User: What surface does this antibody Fv cover on its target, a HEAT repeat domain-containing protein from Pseudomonas?

Target: MDANNPALDALIKVLKDKNEDPEVRVGAAVGLGHAGGPKALEALQAVLIHFSSSPAEIRAATAIAIGQLIGRETGDVTAAPRTQE

Starting Fv: VH: EVQLQESGPSLVKPSQTLSLTCSVTGDSIPFSFWSWIRKFPGNKLEYMGYIDYQGFTNYHPSLKSRISITRDTSKNQYYLQLNSVTTEDTATYYCARLSGKYWGQGTSVTVSS VL: DIVLTQSPATLSVTPGDSVSLSCRASQSVDTNLHWYQQKSHESPRLLIKYASQRLSGIPSRFSGSGSGTDFTLSINSVETEDFGMYFCQQFQDSPRTFGGGTKLEIK

Structure prediction before any mutation:
């Protein structure tokens, strides 16, 4: 995804917005996990680092989104070694 | 507009399983979390737990050996099962969205012989 | 579990009085605290989200303040429709928990 994608910026804004319903913020975290890229990852990590500012459900959704993002971007690199043939 | 409605028995005998249904209409919000909350006589509220949009659940630790929250997305319904009830489970039961903006009417359940 | 202690348990007032309801948390919840009103035979109604943000349609006489462990719901010039139960709820940590409530009643 492009680093200057306005849609990515909109998702990050929603994720951080306490005025949004928690379900909408969860949707933003999911969207960032699917979009990927270093900007999305940085935004998701910032939520976890600042636990006292984020509700438990947002932190949980963010952690899942990070796992999805990292797993997708690393592909099978972390998979168990394949048997050589 | 999201609307929630609880349904189920109003009287359950001790040791039985309490089963309640939450029927949801007007829900267009993705990634929904659906909660069960109960109010005891004496106005004490307890957040029993929730099921999220992926089907994962989170339960109050005091209930986790007895509680099950499930869903049927094709019917837009969410369910509470509470096993091995006692008179201490007598309460008004509510289903609600995680945001706290939408609640059902509540259903009064008495556990009595 | 985070314990929320509300005080007083009952607050008897005359319409027109201004009141403050207290909610104290056993550990910091930052601003992750809601205030609900529940009148007889009704479901809870969310008044204040995130400690201080009044929902649309809630009268301006209601306001919330505080962070960390000490929170206040204030009602300026209580009206007859305001009598009922008031609960705080924290959502910093799971499980979400409620305070024991304050009953606002006519003197």
């Amino acid at each position: 995804m492009d680093a200057n994608n306005p849609a990515l910026d909109a998702l990050i804004k929603v994720l951080k917005d306490k005025n949004e319903d928690p379900e909408v913020r969860v949707g933003a975290a999911v969207g960032l996990g699917h979009a990927g890229g270093p900007k999305a990852l940085e935004a998701l990590q910032a939520v976890l680092i600042h636990f006292s500012s984020s509700p438990a459900e947002i932190r949980a959704a963010t952690a899942i989104a990070i796992g999805q993002l990292i797993g997708r971007e690393t592909g099978d690199v972390t998979a168990a070694p394949r048997t050589q043939e | 507009e999201v609307q929630l409605q609880e349904s189920g028995p109003s009287l359950v005998k001790p040791s039985q399983t309490l089963s309640l249904t939450c029927s949801v209409t007007g829900d267009s919000i993705p990634f929904s979390f659906w909660s069960w909350i109960r109010k005891f006589p004496g106005n004490k509220l307890e957040y029993m737990g929730y099921i999220d949009y992926q089907g994962f659940t989170n339960y109050h630790p005091s209930l986790k050996s007895r509680i099950s929250i499930t869903r049927d997305t094709s019917k837009n319904q969410y369910y509470l099962q509470l096993n091995s009830v006692t008179t201490e489970d007598t309460a008004t039961y509510y289903c609600a969205r995680l945001s706290g903006k939408y609640w059902g009417q509540g259903t009064s359940v008495t556990v009595s012989s | 579990d985070i314990v929320l202690t509300q005080s007083p348990a009952t607050l008897s007032v005359t319409p027109g009085d201004s009141v403050s309801l207290s909610c104290r948390a056993s550990q910091s919840v930052d601003t992750n605290l809601h205030w609900y009103q529940q009148k007889s035979h009704e479901s809870p109604r969310l008044l204040i989200k995130y400690a201080s943000q009044r929902l649309s349609g809630i009268p301006s006489r209601f306001s919330g303040s505080g962070s960390g462990t000490d929170f206040t719901l204030s009602i300026n010039s209580v009206e007859t429709e305001d009598f009922g139960m008031y609960f705080c709820q924290q959502f910093q940590d799971s499980p979400r928990t409620f305070g024991g409530g304050t009953k606002l009643e006519i003197k």

Expert: It covers helices and adjoining loops, with a hydrophobic patch at Val26 and Val30, Pro22 and Pro55, and charges at Lys18, Asp21, Glu23, Glu57 and Arg59. Target residues have no prefix, while H: and L: mark the heavy and light chains, each numbered sequentially. All structures and binding outcomes here are computational estimates, not measurements.

User: What does L: arginine 96 to tryptophan do?

Expert: Computed binding goes down. This CDR-L3 arginine forms a salt bridge with Glu57, whereas tryptophan offers a hydrogen bond. The carboxylate probably prefers a charged partner.

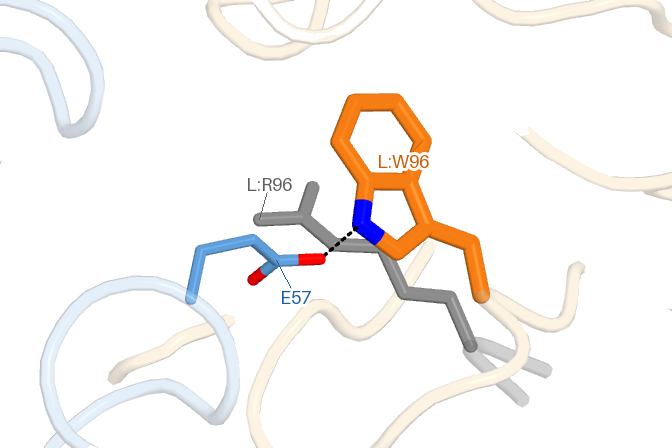
L: arginine 96 to tryptophan beside Glu57, with the old side chain gray, the new one orange and target residues blue. The close-ups each come from a single predicted structure, whose polar contacts are dashed; only those that persist from model to model count as bonds in the text.

User: And L: tyrosine 50 to aspartate, in CDR-L2?

Expert: It lowers computed binding. Tyrosine packs against Lys18 and Pro55 and hydrogen-bonds to Arg25. Aspartate reaches only Lys18, and its new salt bridge apparently does not make up for the change.

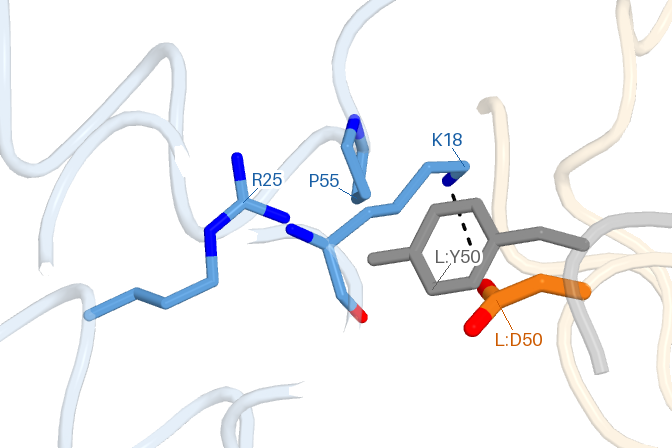
L: tyrosine 50 to aspartate, with Lys18, Arg25 and Pro55.

User: What about H: phenylalanine 33 to tryptophan with H: tyrosine 53 to threonine?

Expert: Computed binding drops. Tryptophan keeps the contacts with Val26 and Glu57, but threonine lacks tyrosine's reach to Val26 and Val30, and H:Phe31 leaves Gly27 and Val30. Uncovering the hydrophobic patch is a plausible cost.

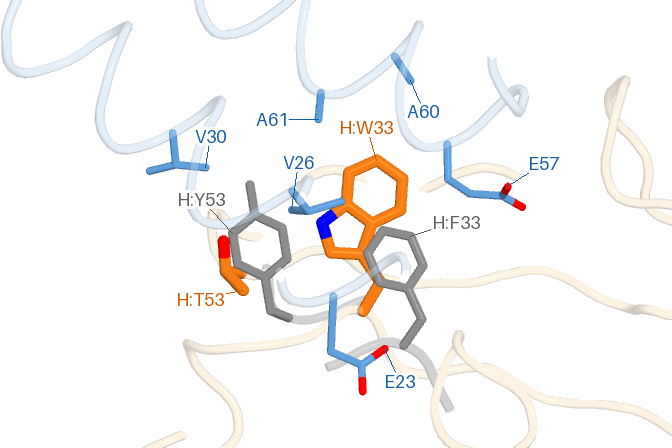
H: phenylalanine 33 to tryptophan and H: tyrosine 53 to threonine, with Val26, Val30 and Glu57.

User: How does L: serine 94 to arginine fare?

Expert: Computed binding goes up, making this design the current lead. Serine only grazes Ala56, while the long, positive arginine forms a salt bridge with Glu57 alongside L:Arg96. H:Tyr50 also gains a hydrogen bond to Glu57, so fuller pairing of that carboxylate likely explains the gain.

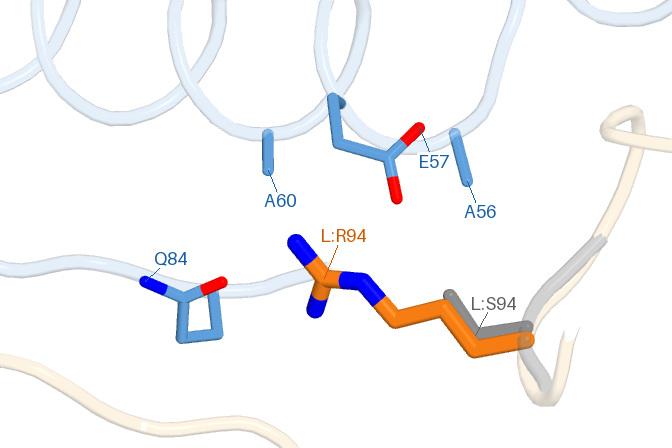
L: serine 94 to arginine, with Ala56 and Glu57.

User: What about L: lysine 49 to tyrosine with L: arginine 96 to asparagine?

Expert: Computed binding goes down. Tyrosine keeps this framework position's hydrogen bond to the Asn19 backbone and adds packing. The short, neutral asparagine loses the Glu57 salt bridge, which seems the likelier cause.

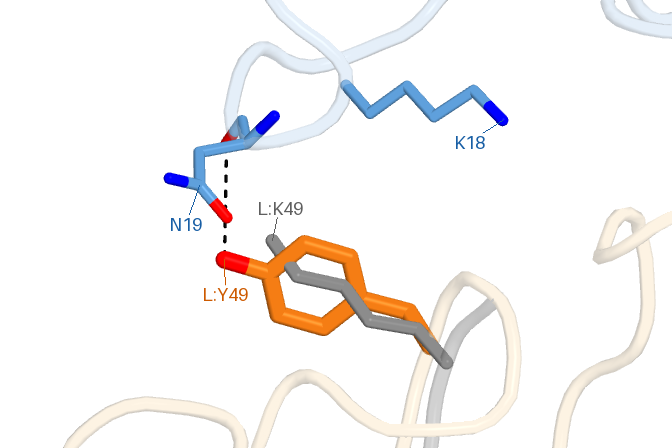
L: lysine 49 to tyrosine, with Lys18 and Asn19.

User: And H: leucine 98 to tyrosine with L: arginine 96 to tyrosine?

Expert: Computed binding falls sharply. In the current lead, the CDR-H3 leucine rests against Pro22 and Glu57, and the arginine pairs with Glu57. The variant has no reliable predicted pose, so crowding and lost charge are only guesses.

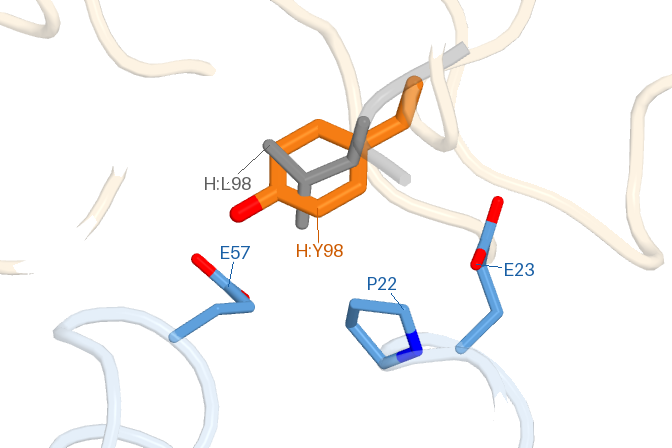
H: leucine 98 to tyrosine, with Pro22, Glu23 and Glu57.

User: What does L: lysine 49 to glutamine do alone?

Expert: It brings computed binding down. Lysine hydrogen-bonds to the Asn19 backbone, while the shorter glutamine hardly meets that residue in this setting.

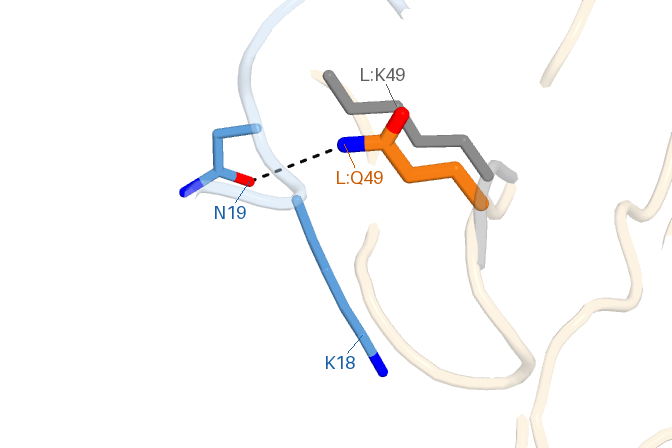
L: lysine 49 to glutamine, with Lys18 and Asn19.

User: How about H: leucine 98 to asparagine, L: tyrosine 50 to isoleucine and L: phenylalanine 91 to leucine?

Expert: Together they reduce computed binding. Asparagine trades packing on Pro22 and Glu57 for hydrogen bonds to Glu23 and Glu57. Isoleucine gives up Arg25 and Pro55 and only brushes Lys18. L:Leu91 stays on Pro55 but loses the backbone bond to Ala56. No single loss can be blamed.

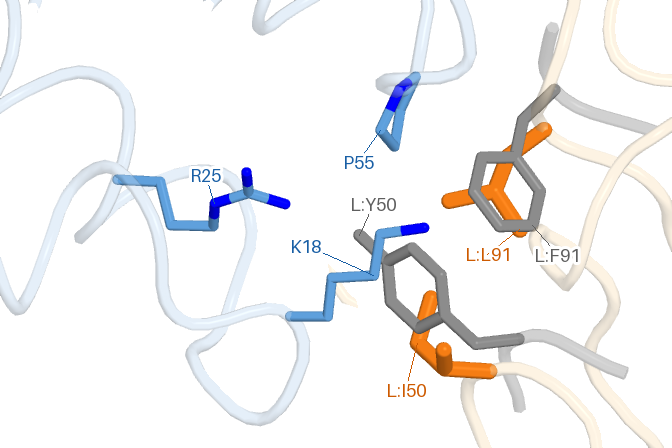
L: phenylalanine 91 to leucine and L: tyrosine 50 to isoleucine, with Lys18, Arg25 and Pro55.

User: And L: tyrosine 50 to glutamine with L: glutamine 53 to threonine?

Expert: Computed binding rises, and this becomes the current lead. L:Gln50 keeps only the Lys18 packing, but L:Thr53 packs and hydrogen-bonds with Asn19, which the old glutamine scarcely reached. L:Asp30 gains a salt bridge to Lys18, though L:Thr31 loses its bond there. The pair seems to suit this polar loop.

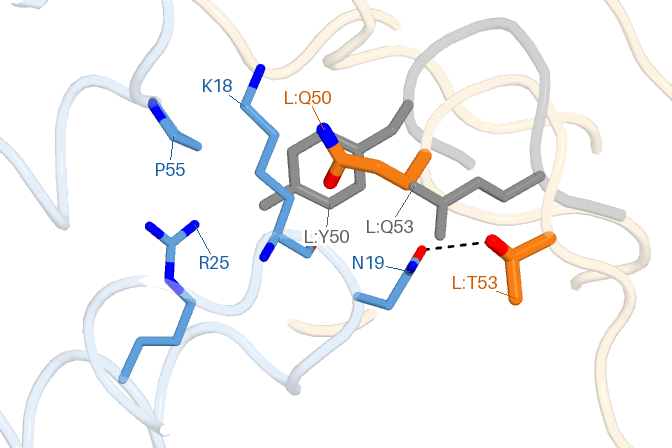
L: tyrosine 50 to glutamine and L: glutamine 53 to threonine, with Lys18, Asn19, Arg25 and Pro55.

User: What about H: arginine 97 to serine, H: leucine 98 to isoleucine and H: serine 99 to asparagine?

Expert: Computed binding goes down. Serine drops the Glu23 salt bridge, and isoleucine keeps Glu57 but leaves Pro22. Asparagine also leaves Pro22, hydrogen-bonding to Asp21 and Glu23. Those neutral bonds may not replace the lost charge and packing.

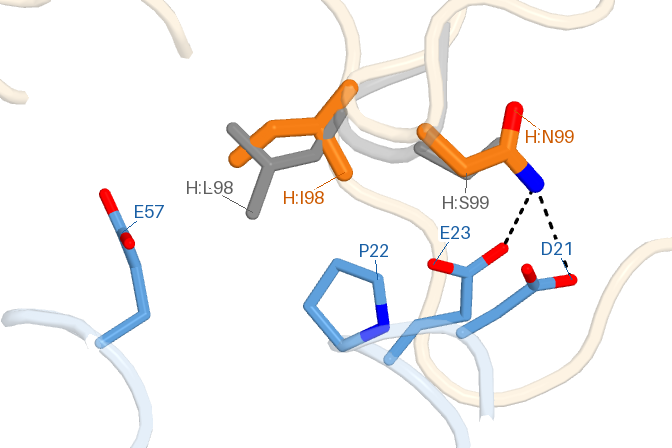
H: serine 99 to asparagine and H: leucine 98 to isoleucine, with Asp21, Pro22, Glu23 and Glu57.

User: And H: leucine 98 to isoleucine, L: phenylalanine 91 to leucine and L: arginine 94 to isoleucine?

Expert: The result is lower computed binding. The first two preserve their packing, on Pro22 and Glu57 and on Pro55 respectively. L:Ile94 touches Ala56 but cannot pair with Glu57, and H:Tyr50 loses its hydrogen bond there, probably undoing the arginine's benefit.

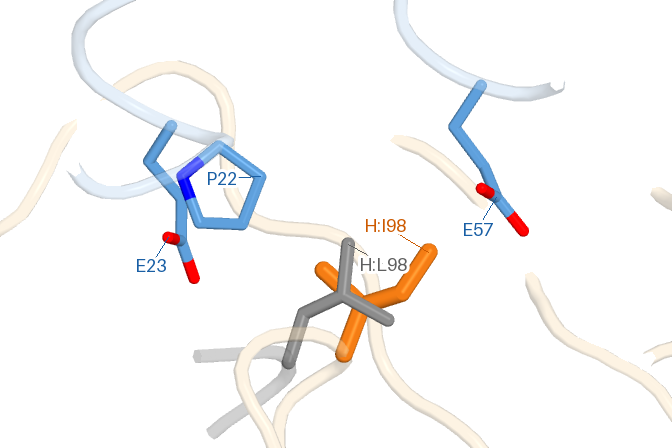
H: leucine 98 to isoleucine, with Pro22, Glu23 and Glu57.

User: What does L: lysine 49 to glutamine do on the current lead?

Expert: Computed binding holds about steady, so the substitution is not kept. Glutamine now retains the Asn19 backbone bond, though not lysine's packing. The altered CDR-L2 nearby may explain the different response.

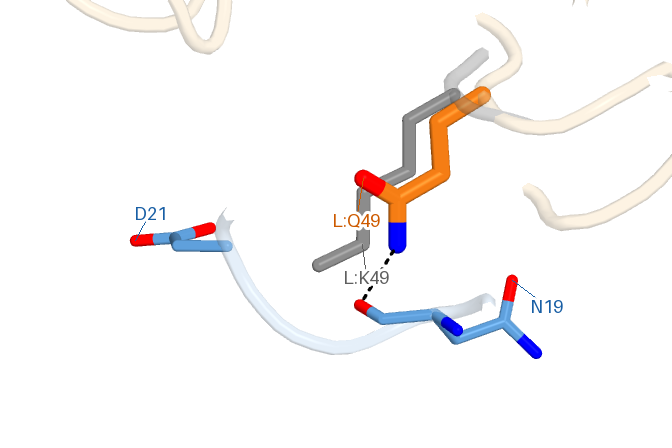
L: lysine 49 to glutamine, with Asn19 and Asp21.

User: How about H: phenylalanine 33 to isoleucine, H: tyrosine 50 to alanine and L: aspartate 30 to valine?

Expert: Computed binding goes down steeply. Both heavy-chain positions lose Glu57 along with their rings, valine forfeits the Lys18 salt bridge, and H:Phe31 slips off Gly27 and Val30. The losses are spread too widely to single one out.

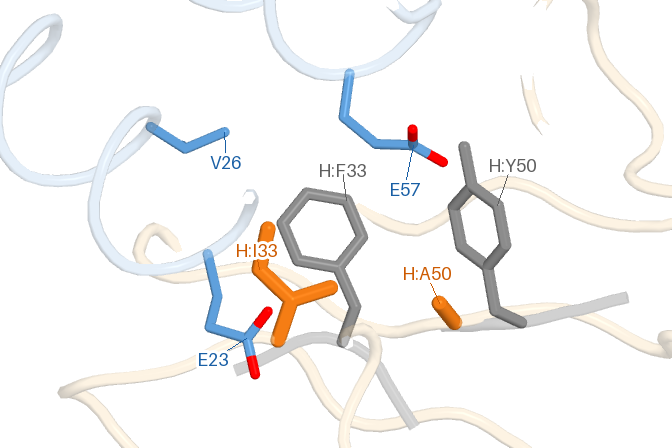
H: phenylalanine 33 to isoleucine and H: tyrosine 50 to alanine, with Glu23, Val26 and Glu57.

User: And H: phenylalanine 56 to serine, L: lysine 49 to glutamine and L: phenylalanine 91 to isoleucine?

Expert: Computed binding goes up, and the current lead takes all three. Neither residue at H:56 makes lasting target contact, glutamine holds Asn19 as lysine did, and isoleucine takes over on Pro55. L:Thr31 regains its Lys18 hydrogen bond while H:Phe33 loses one to Glu23. These shifts do not clearly explain the gain.

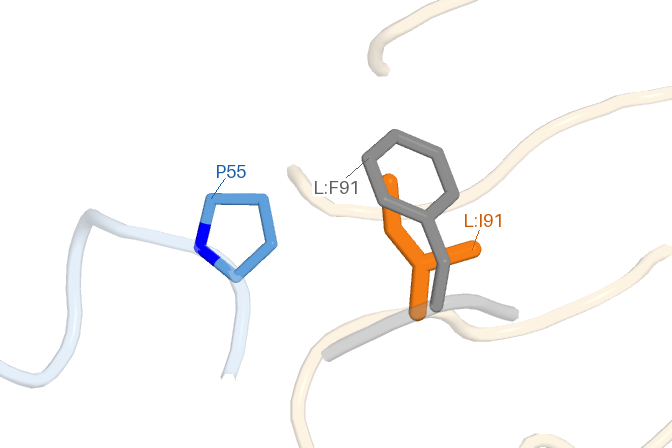
L: phenylalanine 91 to isoleucine, with Pro55.

User: What about L: asparagine 32 to lysine?

Expert: Computed binding drops a long way. This CDR-L1 asparagine packs against Pro55, and the variant cannot be placed with confidence. A long, positive side chain may fit poorly so near Lys18 and Arg25.

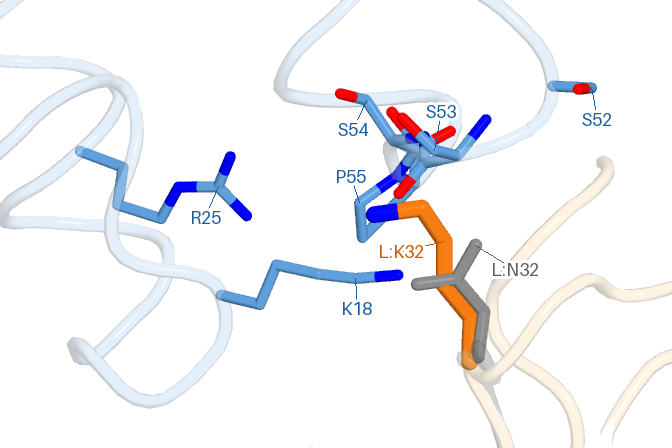
L: asparagine 32 to lysine, laid onto the current lead's pose, with Lys18, Arg25 and Pro55.

User: And H: phenylalanine 33 to leucine with L: isoleucine 91 to phenylalanine?

Expert: There is a large fall in computed binding. Leucine touches Glu23 instead of Val26 and Glu57, and L:Arg94 loses its salt bridge. L:Phe91 still packs on Pro55, as in earlier leads, so suspicion falls mainly on the missing heavy-chain ring.

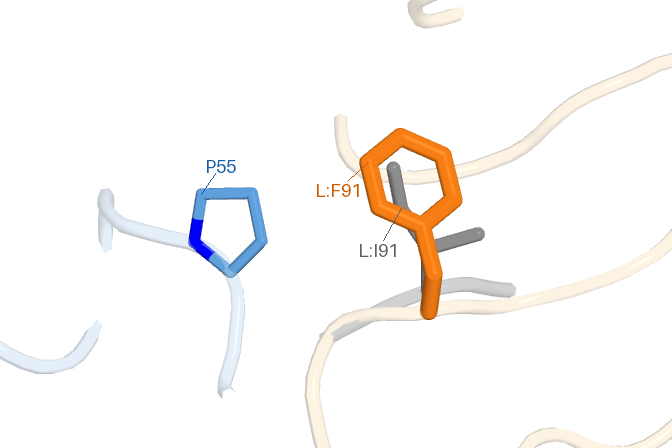
L: isoleucine 91 to phenylalanine, with Pro55.

User: How about H: glutamine 54 to asparagine with L: glutamine 50 to tyrosine?

Expert: Computed binding goes far down. H:54 has no stable target contact either way. Tyrosine adds Pro55 to the Lys18 packing, but L:Gln49 loses its hold on Asn19 and L:Thr53 stops packing there. The ring may conflict with these changed neighbours, though it is not isolated here.

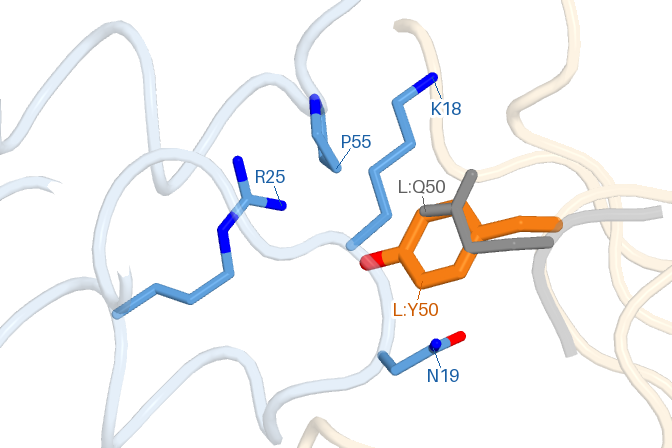
L: glutamine 50 to tyrosine, with Lys18, Asn19, Arg25 and Pro55.

User: Which design is best overall?

Expert: The current lead, carrying H:Ser56, L:Gln49, L:Gln50, L:Thr53, L:Ile91 and L:Arg94. Its computed binding is far above the start, and its predicted interface is confident.

Final Fv: VH: EVQLQESGPSLVKPSQTLSLTCSVTGDSIPFSFWSWIRKFPGNKLEYMGYIDYQGSTNYHPSLKSRISITRDTSKNQYYLQLNSVTTEDTATYYCARLSGKYWGQGTSVTVSS VL: DIVLTQSPATLSVTPGDSVSLSCRASQSVDTNLHWYQQKSHESPRLLIQQASTRLSGIPSRFSGSGSGTDFTLSINSVETEDFGMYFCQQIQDRPRTFGGGTKLEIK

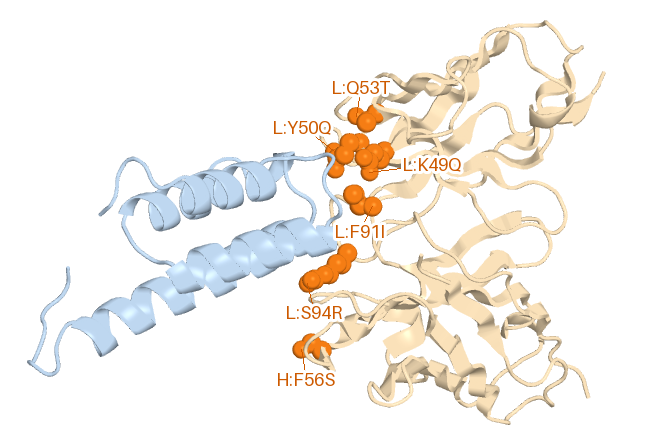
The final complex, with the target pale blue, the binder pale orange and side chains that differ from the start as orange spheres.

User: What does this target want from a binder?

Expert: The predictions favor positive partners for its acidic residues, most clearly L:Arg94 and L:Arg96 at Glu57, supported by H:Tyr50. H:Arg97 pairs with Glu23 and H:Lys101 with Asp21, while L:Asp30 and L:Asp93 complement Lys18 and Arg59.

They also favor aromatic cover of the valine patch by H:Phe31, H:Phe33 and H:Tyr53, aliphatic packing from H:Leu98 on Pro22 and L:Ile91 on Pro55, and neutral polar residues at L:49, L:50 and L:53, in combination, along the Lys18 and Asn19 loop.

They argue against removing either arginine at Glu57, or placing lysine at L:32 or aspartate at L:50. Shrinking the heavy-chain rings at the interface, or restoring L:Tyr50 beside its new neighbours, also looks unfavorable, though that evidence comes from combined substitutions.